Engineer: The target is a SET domain-containing protein-lysine N-methyltransferase from Bacteroidota, or possibly one domain of it. The site spans a short helix, nearby strands and loops, and the C-terminal tail.

Target sequence: MKFSLFNNKPPIIRQPAGLYLSASPIHGLGVFTTLAIKKRTLIEIAPFIQGSAEDYALLSPTMLHDYYFMVADKKAPIAIGLGFSSWYNHSCPANAIYTIHKKKMIIEIKAVRNIEAGEEITINYHGVF

Starting minibinder, 85 residues: MKNSKYDEEPVFKIKDSNGEDVNVFAQPYDDGDDVLYVFEFIDKDGDIDSVLIDTDDVPSPDDDDYDEDEAIALYDKIKKKIDAQ

The two are predicted to dock like this:
Amino acid sequence: MKFSLFNNKPPIIRQPAGLYLSASPIHGLGVFTTLAIKKRTLIEIAPFIQGSAEDYALLSPTMLHDYYFMVADKKAPIAIGLGFSSWYNHSCPANAIYTIHKKKMIIEIKAVRNIEAGEEITINYHGVF
Amino acid sequence: MKNSKYDEEPVFKIKDSNGEDVNVFAQPYDDGDDVLYVFEFIDKDGDIDSVLIDTDDVPSPDDDDYDEDEAIALYDKIKKKIDAQ
């Protein structure tokens, strides 16, 4: 095991505990939890890959349009969420919220209310409606 | 794309402590008995972040019962949280 005492290493991003993919009554596969999750608990830190404007032009007419995030960056306007971050289904209201940190290249998922074991975790992607 | 909600009108346009405009969006959630709101924003660096101020009402000037004092109070609360981040 190597341990750096002098410089910060990038954080090790680990698979989140207790999350699983399963058939969803909302749509296709969804992300579920085996563990109760308290309000405002961090659920997942997920890495993403950023795509160029050319990548966006090629992907936007395909089914992959439904699986990337838009970010405010003209040169690299899309983010391909890894981990489970591209699998959370939409709901309004939702029980979780996401943040995107471009400098760190991560997406964070956080509970906005208590989430019970066995419950699907959902994100509001499309606004109040 | 996943996050089409940022194509809609923000609930507030807030000046941050650096004088930069920040568009703020409300997100409803169900806390068992009530529908509550939290807020998301895109900062000047393009990060998507959130302000976890729970409220049961988001005033809109288009509503018949619009309360300007309530809107100002919520605006100030959100701005204070944004400036502290």
């Amino acid at each position: 095991m190597k341990f750096s005492l002098f410089n910060n290493k990038p954080p090790i991003i680990r698979q989140p505990a207790g999350l699983y993919l399963s058939a969803s009554p909302i749509h296709g596969l969804g992300v579920f939890t085996t563990l109760a999750i308290k309000k405002r608990t961090l659920i997942e830190i997920a890495p993403f890959i950023q795509g160029s404007a050319e990548d966006y032009a090629l992907l936007s007419p395909t089914m992959l349009h439904d699986y990337y995030f838009m970010v405010a960056d003209k040169k690299a306007p899309i983010a391909i969420g890894l981990g489970f971050s591209s699998w959370y289904n939409h709901s309004c209201p939702a029980n979780a919220i996401y943040t995107i940190h471009k400098k760190k290249m991560i997406i964070e998922i956080k509970a906005v209310r208590n989430i019970e074991a066995g419950e699907e975790i959902t994100i509001n992607y499309h606004g109040v409606f | 794309m996943k996050n089409s909600k940022y194509d809609e009108e923000p609930v507030f346009k807030i000046k941050d402590s650096n004088g930069e405009d920040v568009n703020v969006f409300a997100q409803p959630y169900d806390d068992g008995d009530d529908v509550l709101y939290v807020f998301e924003f895109i900062d000047k660096d393009g990060d998507i972040d959130s302000v976890l101020i729970d409220t049961d009402d988001v005033p809109s000037p288009d509503d018949d019962d619009y309360d300007e004092d309530e809107a100002i109070a919520l605006y100030d609360k959100i701005k204070k949280k944004i400036d502290a981040q």

Analyst: All structures and binding outcomes here are computed, and none has been measured. The binder's N-terminal loop lies along target His65 to Met70, with binder Lys2 among aromatic rings. Its fourth strand meets target Ile100 and Arg40.

Engineer: Is mutating the binder with A26T+Q27I+V38E favourable or unfavourable for binding?

Analyst: Strongly unfavourable in the prediction, with no reliable pose. Isoleucine cannot keep binder Gln27's side-chain hydrogen bond to target Asn124, and V38E brings a charge near the target's hydrophobic Ile97 and Val112. Either could contribute. The starting design remains the parent, the best design so far.

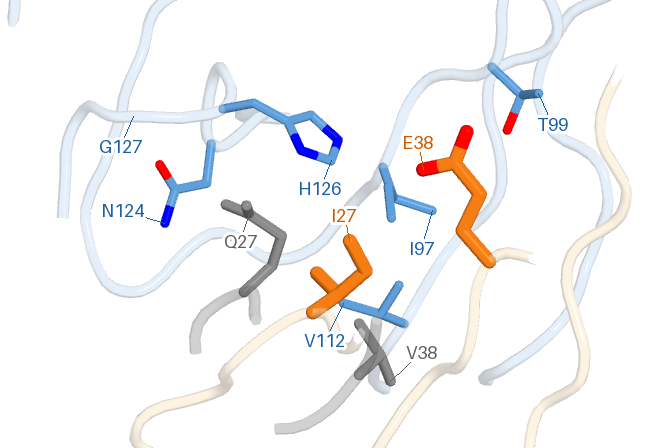
Q27I and V38E near target Ile97, Val112 and Asn124, with old side chains gray, new ones orange and target residues blue. Only one of the repeated predictions is pictured each time, with dashes for its possible hydrogen bonds; the text goes by what most predictions agree on, which may be fewer bonds.

Engineer: Is binding impaired by K5F+Y6E+P28K+I48E?

Analyst: Yes, predicted binding is impaired, so the parent stays. Binder Lys5 rests against target Tyr98, Tyr125 and His126 and hydrogen-bonds to the Asn124 backbone. Phenylalanine cannot supply that bond, but without a dependable pose the cause is uncertain.

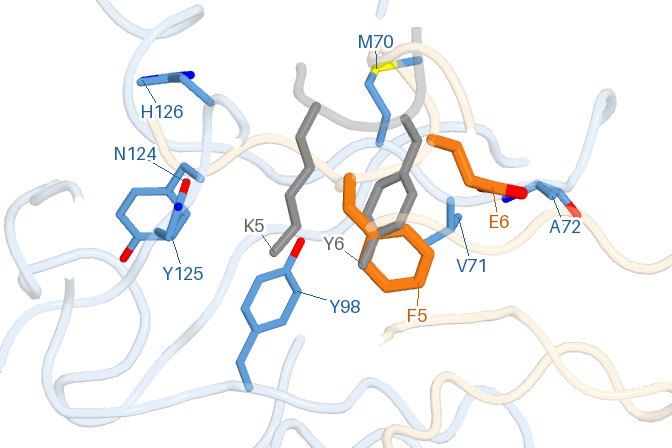
K5F and Y6E, overlaid on the parent's pose, near target Tyr98, Asn124 and Tyr125.

Engineer: With M1G+E40F+I48E, does the binder hold on any differently?

Analyst: It is predicted to hold on better and becomes the parent. Binder Gly1 gives up methionine's packing but keeps the backbone bonds to target His65. Binder Glu48 retains backbone pairing with target Ile100 and adds another hydrogen bond to it, which may help. Binder Phe40 has no consistent contact.

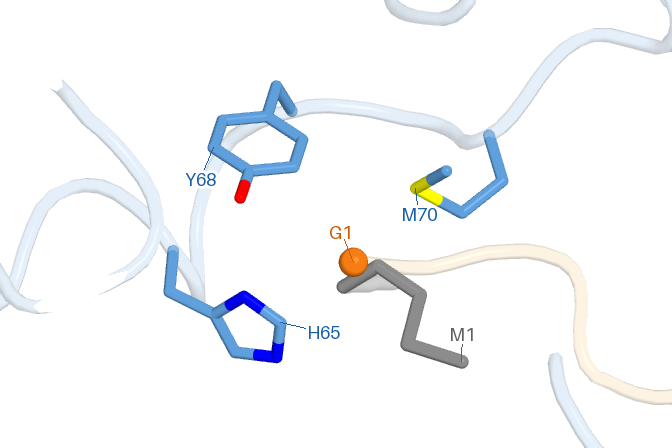
M1G beside target His65, Tyr68 and Met70.

Engineer: How does N3R+A26L+L36Y+D54S bind compared with the parent?

Analyst: Far more weakly, by prediction, and no pose is convincing. The variant removes binder Asn3, which hydrogen-bonds to target Met70 and Tyr98, and binder Asp54, which pairs with target Arg40. Tyrosine may also fit poorly where binder Leu36 meets target Val112.

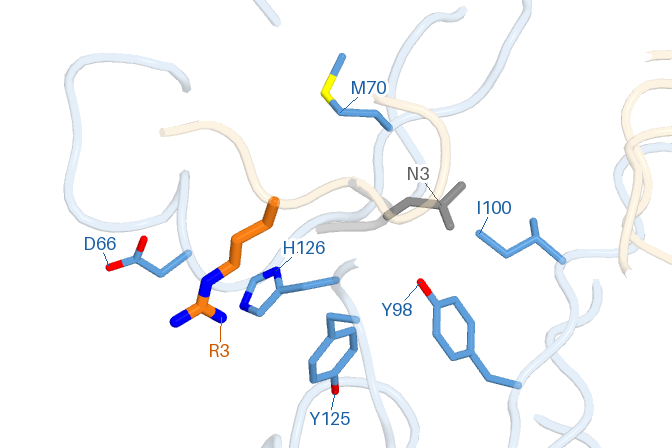
N3R, overlaid on the parent's pose, near target Met70 and Tyr98.

Engineer: Does Y29R+D30T+D47T disrupt association?

Analyst: Yes, modelled association is severely disrupted, leaving no clear pose. In the parent, binder Tyr29 covers target Ala94, Ile97 and Val112, while binder Asp47 forms a salt bridge with target Lys103. Adding a positive charge and removing acids plausibly suits neither the hydrophobic patch nor its basic surroundings.

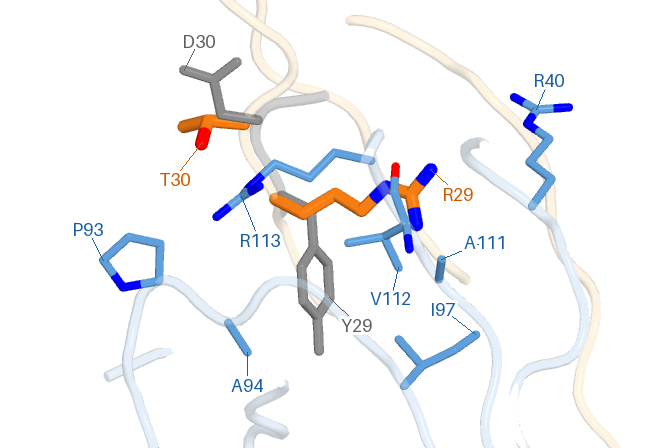
Y29R and D30T, overlaid on the parent's pose, near target Ile97, Val112 and Arg113.

Engineer: Judge N3P+P28K+Y29H: does binding drop?

Analyst: No, predicted binding climbs, making this the parent. Binder Pro3 trades asparagine's hydrogen bonds for packing against target Tyr125 and His126, and may stiffen the loop. Binder His29 still meets target Val112, while binder Lys28 only grazes target Phe129. No mutation can be credited alone.

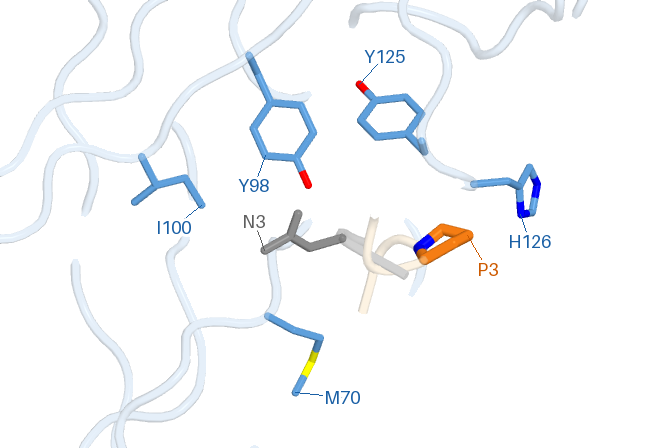
N3P near target Tyr98, Tyr125 and His126.

Engineer: Is G1L+K2L+H29L+E48S favourable or unfavourable?

Analyst: Unfavourable, as modelled, and the pose shifts. Binder Lys2 sits among target Tyr67, Tyr68, Phe69 and Tyr125 and hydrogen-bonds to the Ser86 backbone. Leucine keeps only the Tyr125 contact. Aromatic rings and backbone oxygens suit a long, positively charged side chain, so losing lysine is a plausible cause.

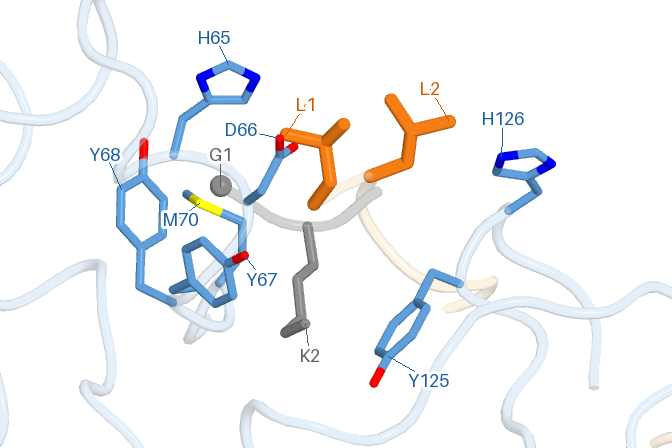
K2L and G1L near target His65, Tyr68 and Tyr125.

Engineer: Does Y6L impair binding?

Analyst: Not at all; predicted binding is enhanced, and the mutation is carried forward. Binder Tyr6 has no lasting contact, whereas leucine settles against target Ala72. Binder Lys2 also regains a backbone bond to target Met70, though it loses other contacts. This mutation stands alone, so it earns the credit, perhaps because a smaller hydrophobic group seats the loop better.

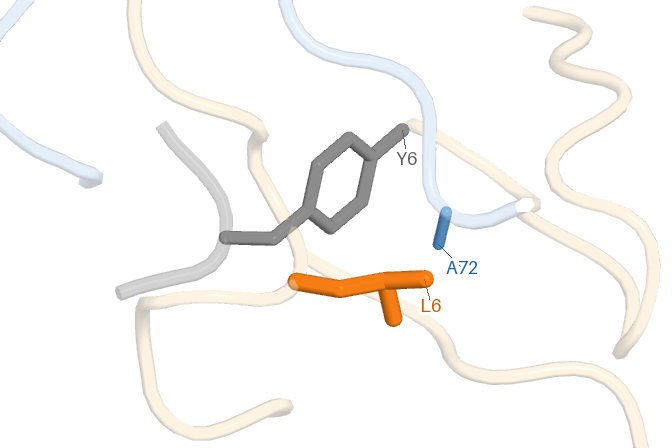
Y6L beside target Ala72.

Engineer: If we swap in K5L+I53V+S60D, does the hold change?

Analyst: Yes, the binder is expected to lose much of its hold. Binder Lys5's hydrogen bond to the target Tyr98 backbone disappears, as does binder Phe25's contact with target Val128. Binder positions 53 and 60 have little or no contact either way. These changes don't fully explain so large a drop.

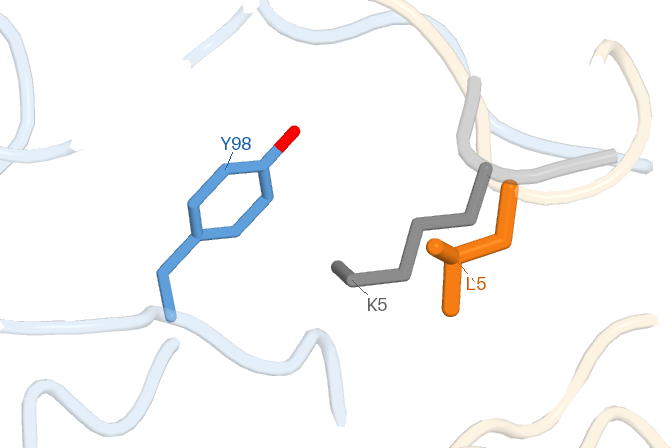
K5L beside target Tyr98.

Engineer: Describe how K2I+K5M+E8Y+Q85F binds relative to the parent.

Analyst: It is predicted to bind far more weakly. Binder Ile2 keeps the backbone pairing, but replacing the lysines removes side-chain hydrogen bonds to target Asp66 and Tyr98. Binder Tyr8 makes broader contact along target His126 to Val128, apparently without compensating.

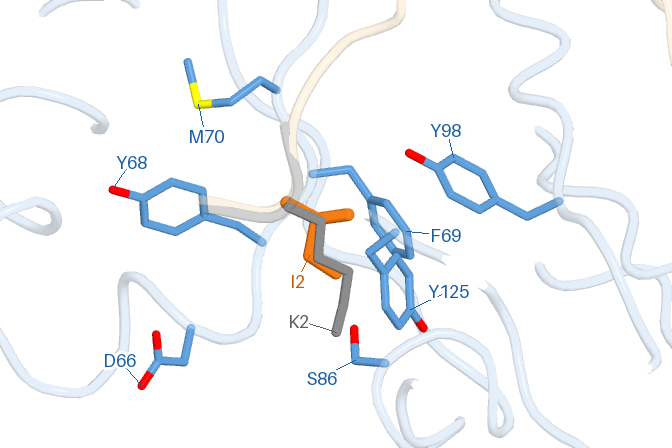
K2I among target Asp66, Tyr68, Phe69 and Tyr125.

Engineer: Is association disrupted by E8N+V11L+D49E+S60D?

Analyst: No, computed association is promoted, and this becomes the parent. Binder Asn8 hydrogen-bonds to the target Val128 backbone, binder Leu11 reaches target Phe129, and binder Asp45 gains a salt bridge to target Lys103. Together these may outweigh the contacts lost at binder position 49. S60D also appears in a much weaker variant and makes no contact, so it seems an unlikely driver.

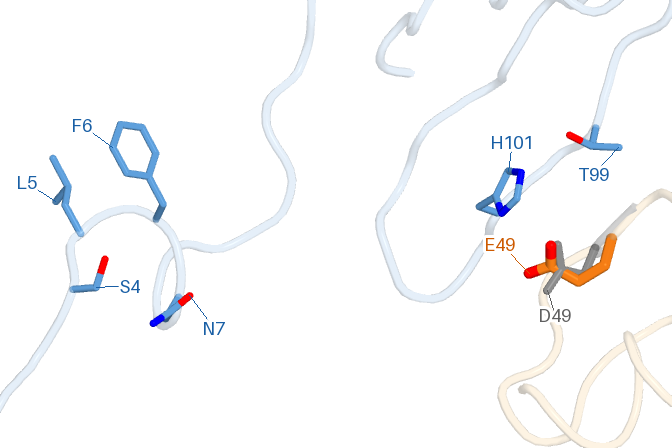
D49E near target Leu5, Phe6, Thr99 and His101.

Engineer: Judge K5L+V38A+I82L: does binding fall?

Analyst: No, it holds about steady in the prediction, and the parent stays. Binder Leu5 again lacks the bond to target Tyr98, binder Ala38 still touches target Ile97, and binder Leu82 makes no lasting contact. K5L is therefore tolerable in this setting, possibly because the added grip on the target's tail makes the lysine less necessary.

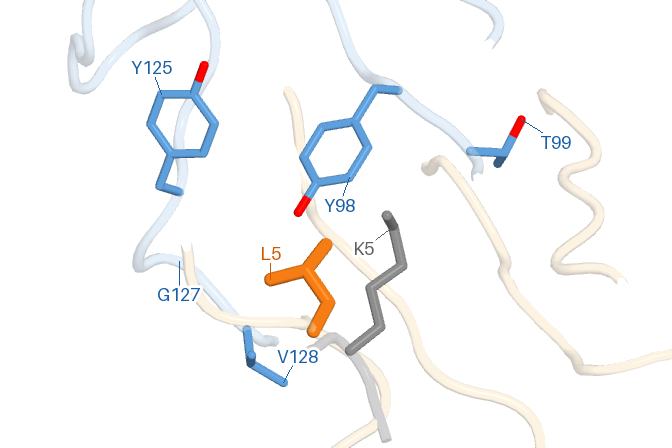
K5L near target Tyr98, Tyr125 and Val128.

Engineer: Would H29I+D47T+E48S be favourable or unfavourable?

Analyst: Very unfavourable, by computation, with no trustworthy pose. Binder Asp47 and Glu48 hydrogen-bond to the target backbone at Ile100, Lys102 and Lys103. Small neutral replacements may lose both reach and attraction to this lysine-rich loop, though H29I could also matter.

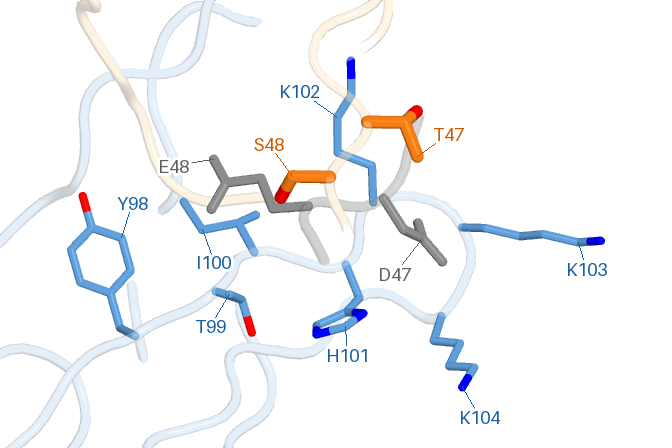
D47T and E48S, overlaid on the parent's pose, near target Ile100, Lys102 and Lys103.

Engineer: Is binding impaired by P3V+K5Y+A26W+D45G?

Analyst: Yes, it is predicted to suffer. Binder Ala26 pairs its backbone with target Phe129, and tryptophan loses that contact, perhaps through bulk. Binder Gly45 forfeits the salt bridge to target Lys103, binder Tyr5 merely brushes target Tyr98, and binder Val3 leans on target Met70 instead of Tyr125.

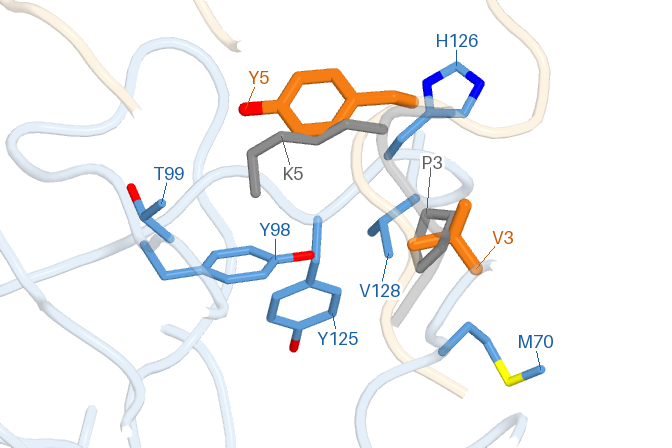
P3V and K5Y near target Met70, Tyr98 and Tyr125.

Engineer: Does A26M+Q27N+L52D hold onto the target any differently?

Analyst: Yes, its modelled hold is far poorer, and its placement is unresolved. Binder Leu52 lies against target Arg40 and Lys110. Aspartate complements their charge, but probably cannot replace packing along their hydrocarbon stems. The other mutations may disturb contacts with target Asn124, Val128 and Phe129.

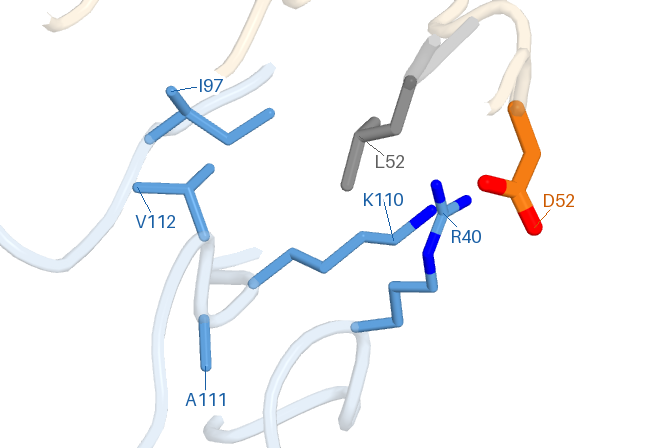
L52D, overlaid on the parent's pose, near target Arg40 and Lys110.

Engineer: How does N8M+L11A+E48P compare with the parent?

Analyst: Expected binding is much weaker, with no settled pose. Proline lacks a backbone NH, so it could break binder residue 48's pairing with target Ile100. The variant also replaces side chains that engage target Val128 and Phe129.

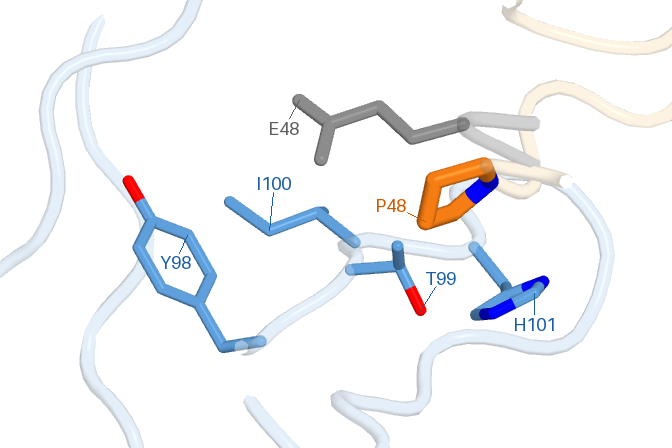
E48P, overlaid on the parent's pose, beside target Thr99 and Ile100.

Engineer: Does K5Q+K28A+L52H disrupt association?

Analyst: Yes, severely in the prediction, and no reliable pose emerges. Binder Lys28 makes little contact, and another variant of this parent tolerates losing Lys5. Suspicion therefore falls on replacing binder Leu52 with a polar ring beside target Arg40 and Lys110, although that mutation is not isolated.

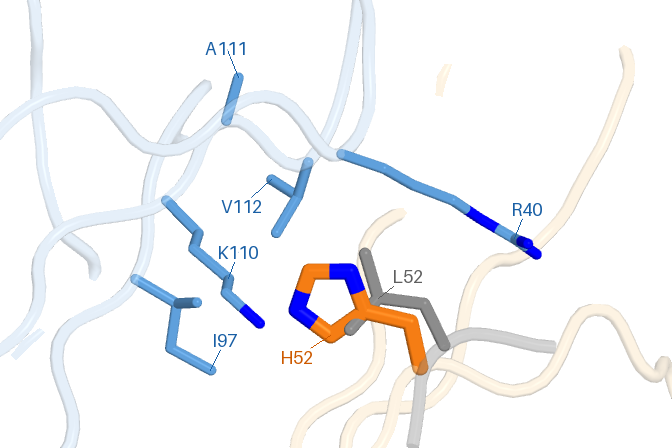
L52H near target Arg40, Ile97 and Lys110.

Engineer: Which design is best overall?

Analyst: The one combining M1G+E40F+I48E, N3P+P28K+Y29H, Y6L and E8N+V11L+D49E+S60D. Its predicted binding is far better than the starting design's, and its interface is confidently modelled.

Final sequence: GKPSKLDNEPLFKIKDSNGEDVNVFAQKHDDGDDVLYVFFFIDKDGDEESVLIDTDDVPDPDDDDYDEDEAIALYDKIKKKIDAQ

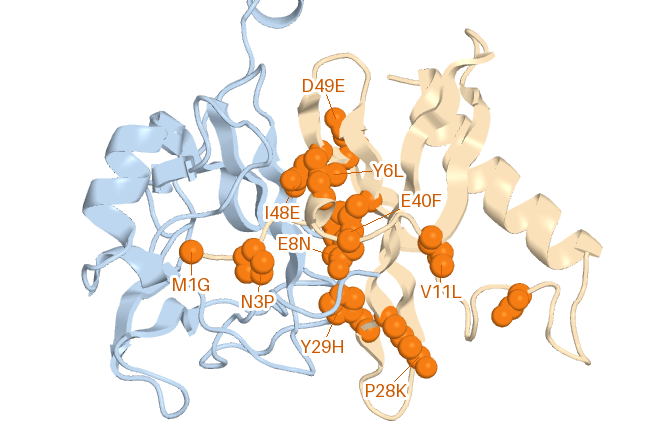
The final complex, with the target pale blue, the binder pale orange and side chains that differ from the start as orange spheres.

Engineer: What does this target want from a binder?

Analyst: The predictions favour an N-terminal loop held by backbone hydrogen bonds, with binder Lys2 against target Phe69 and Tyr125, a compact Pro3 next in the chain, and Leu6 meeting target Ala72. Only that leucine's benefit is isolated; the other preferences are inferred from combined mutations.

Along the target's Val128 and Phe129, they favour a hydrogen-bonding side chain at binder position 8, a hydrophobic one at 11 and a small one at 26. Acids at binder positions 45, 47 and 48 suit target Ile100 to Lys103. Binder Leu52 and Asp54 supply packing and complementary charge around target Arg40.

They argue against hydrophobic replacements for binder Lys2, bulk at 26, proline at 48, polar residues at 52, and charges facing target Ile97 and Val112. Binder Lys5 is safest kept, though its value appears to depend on context.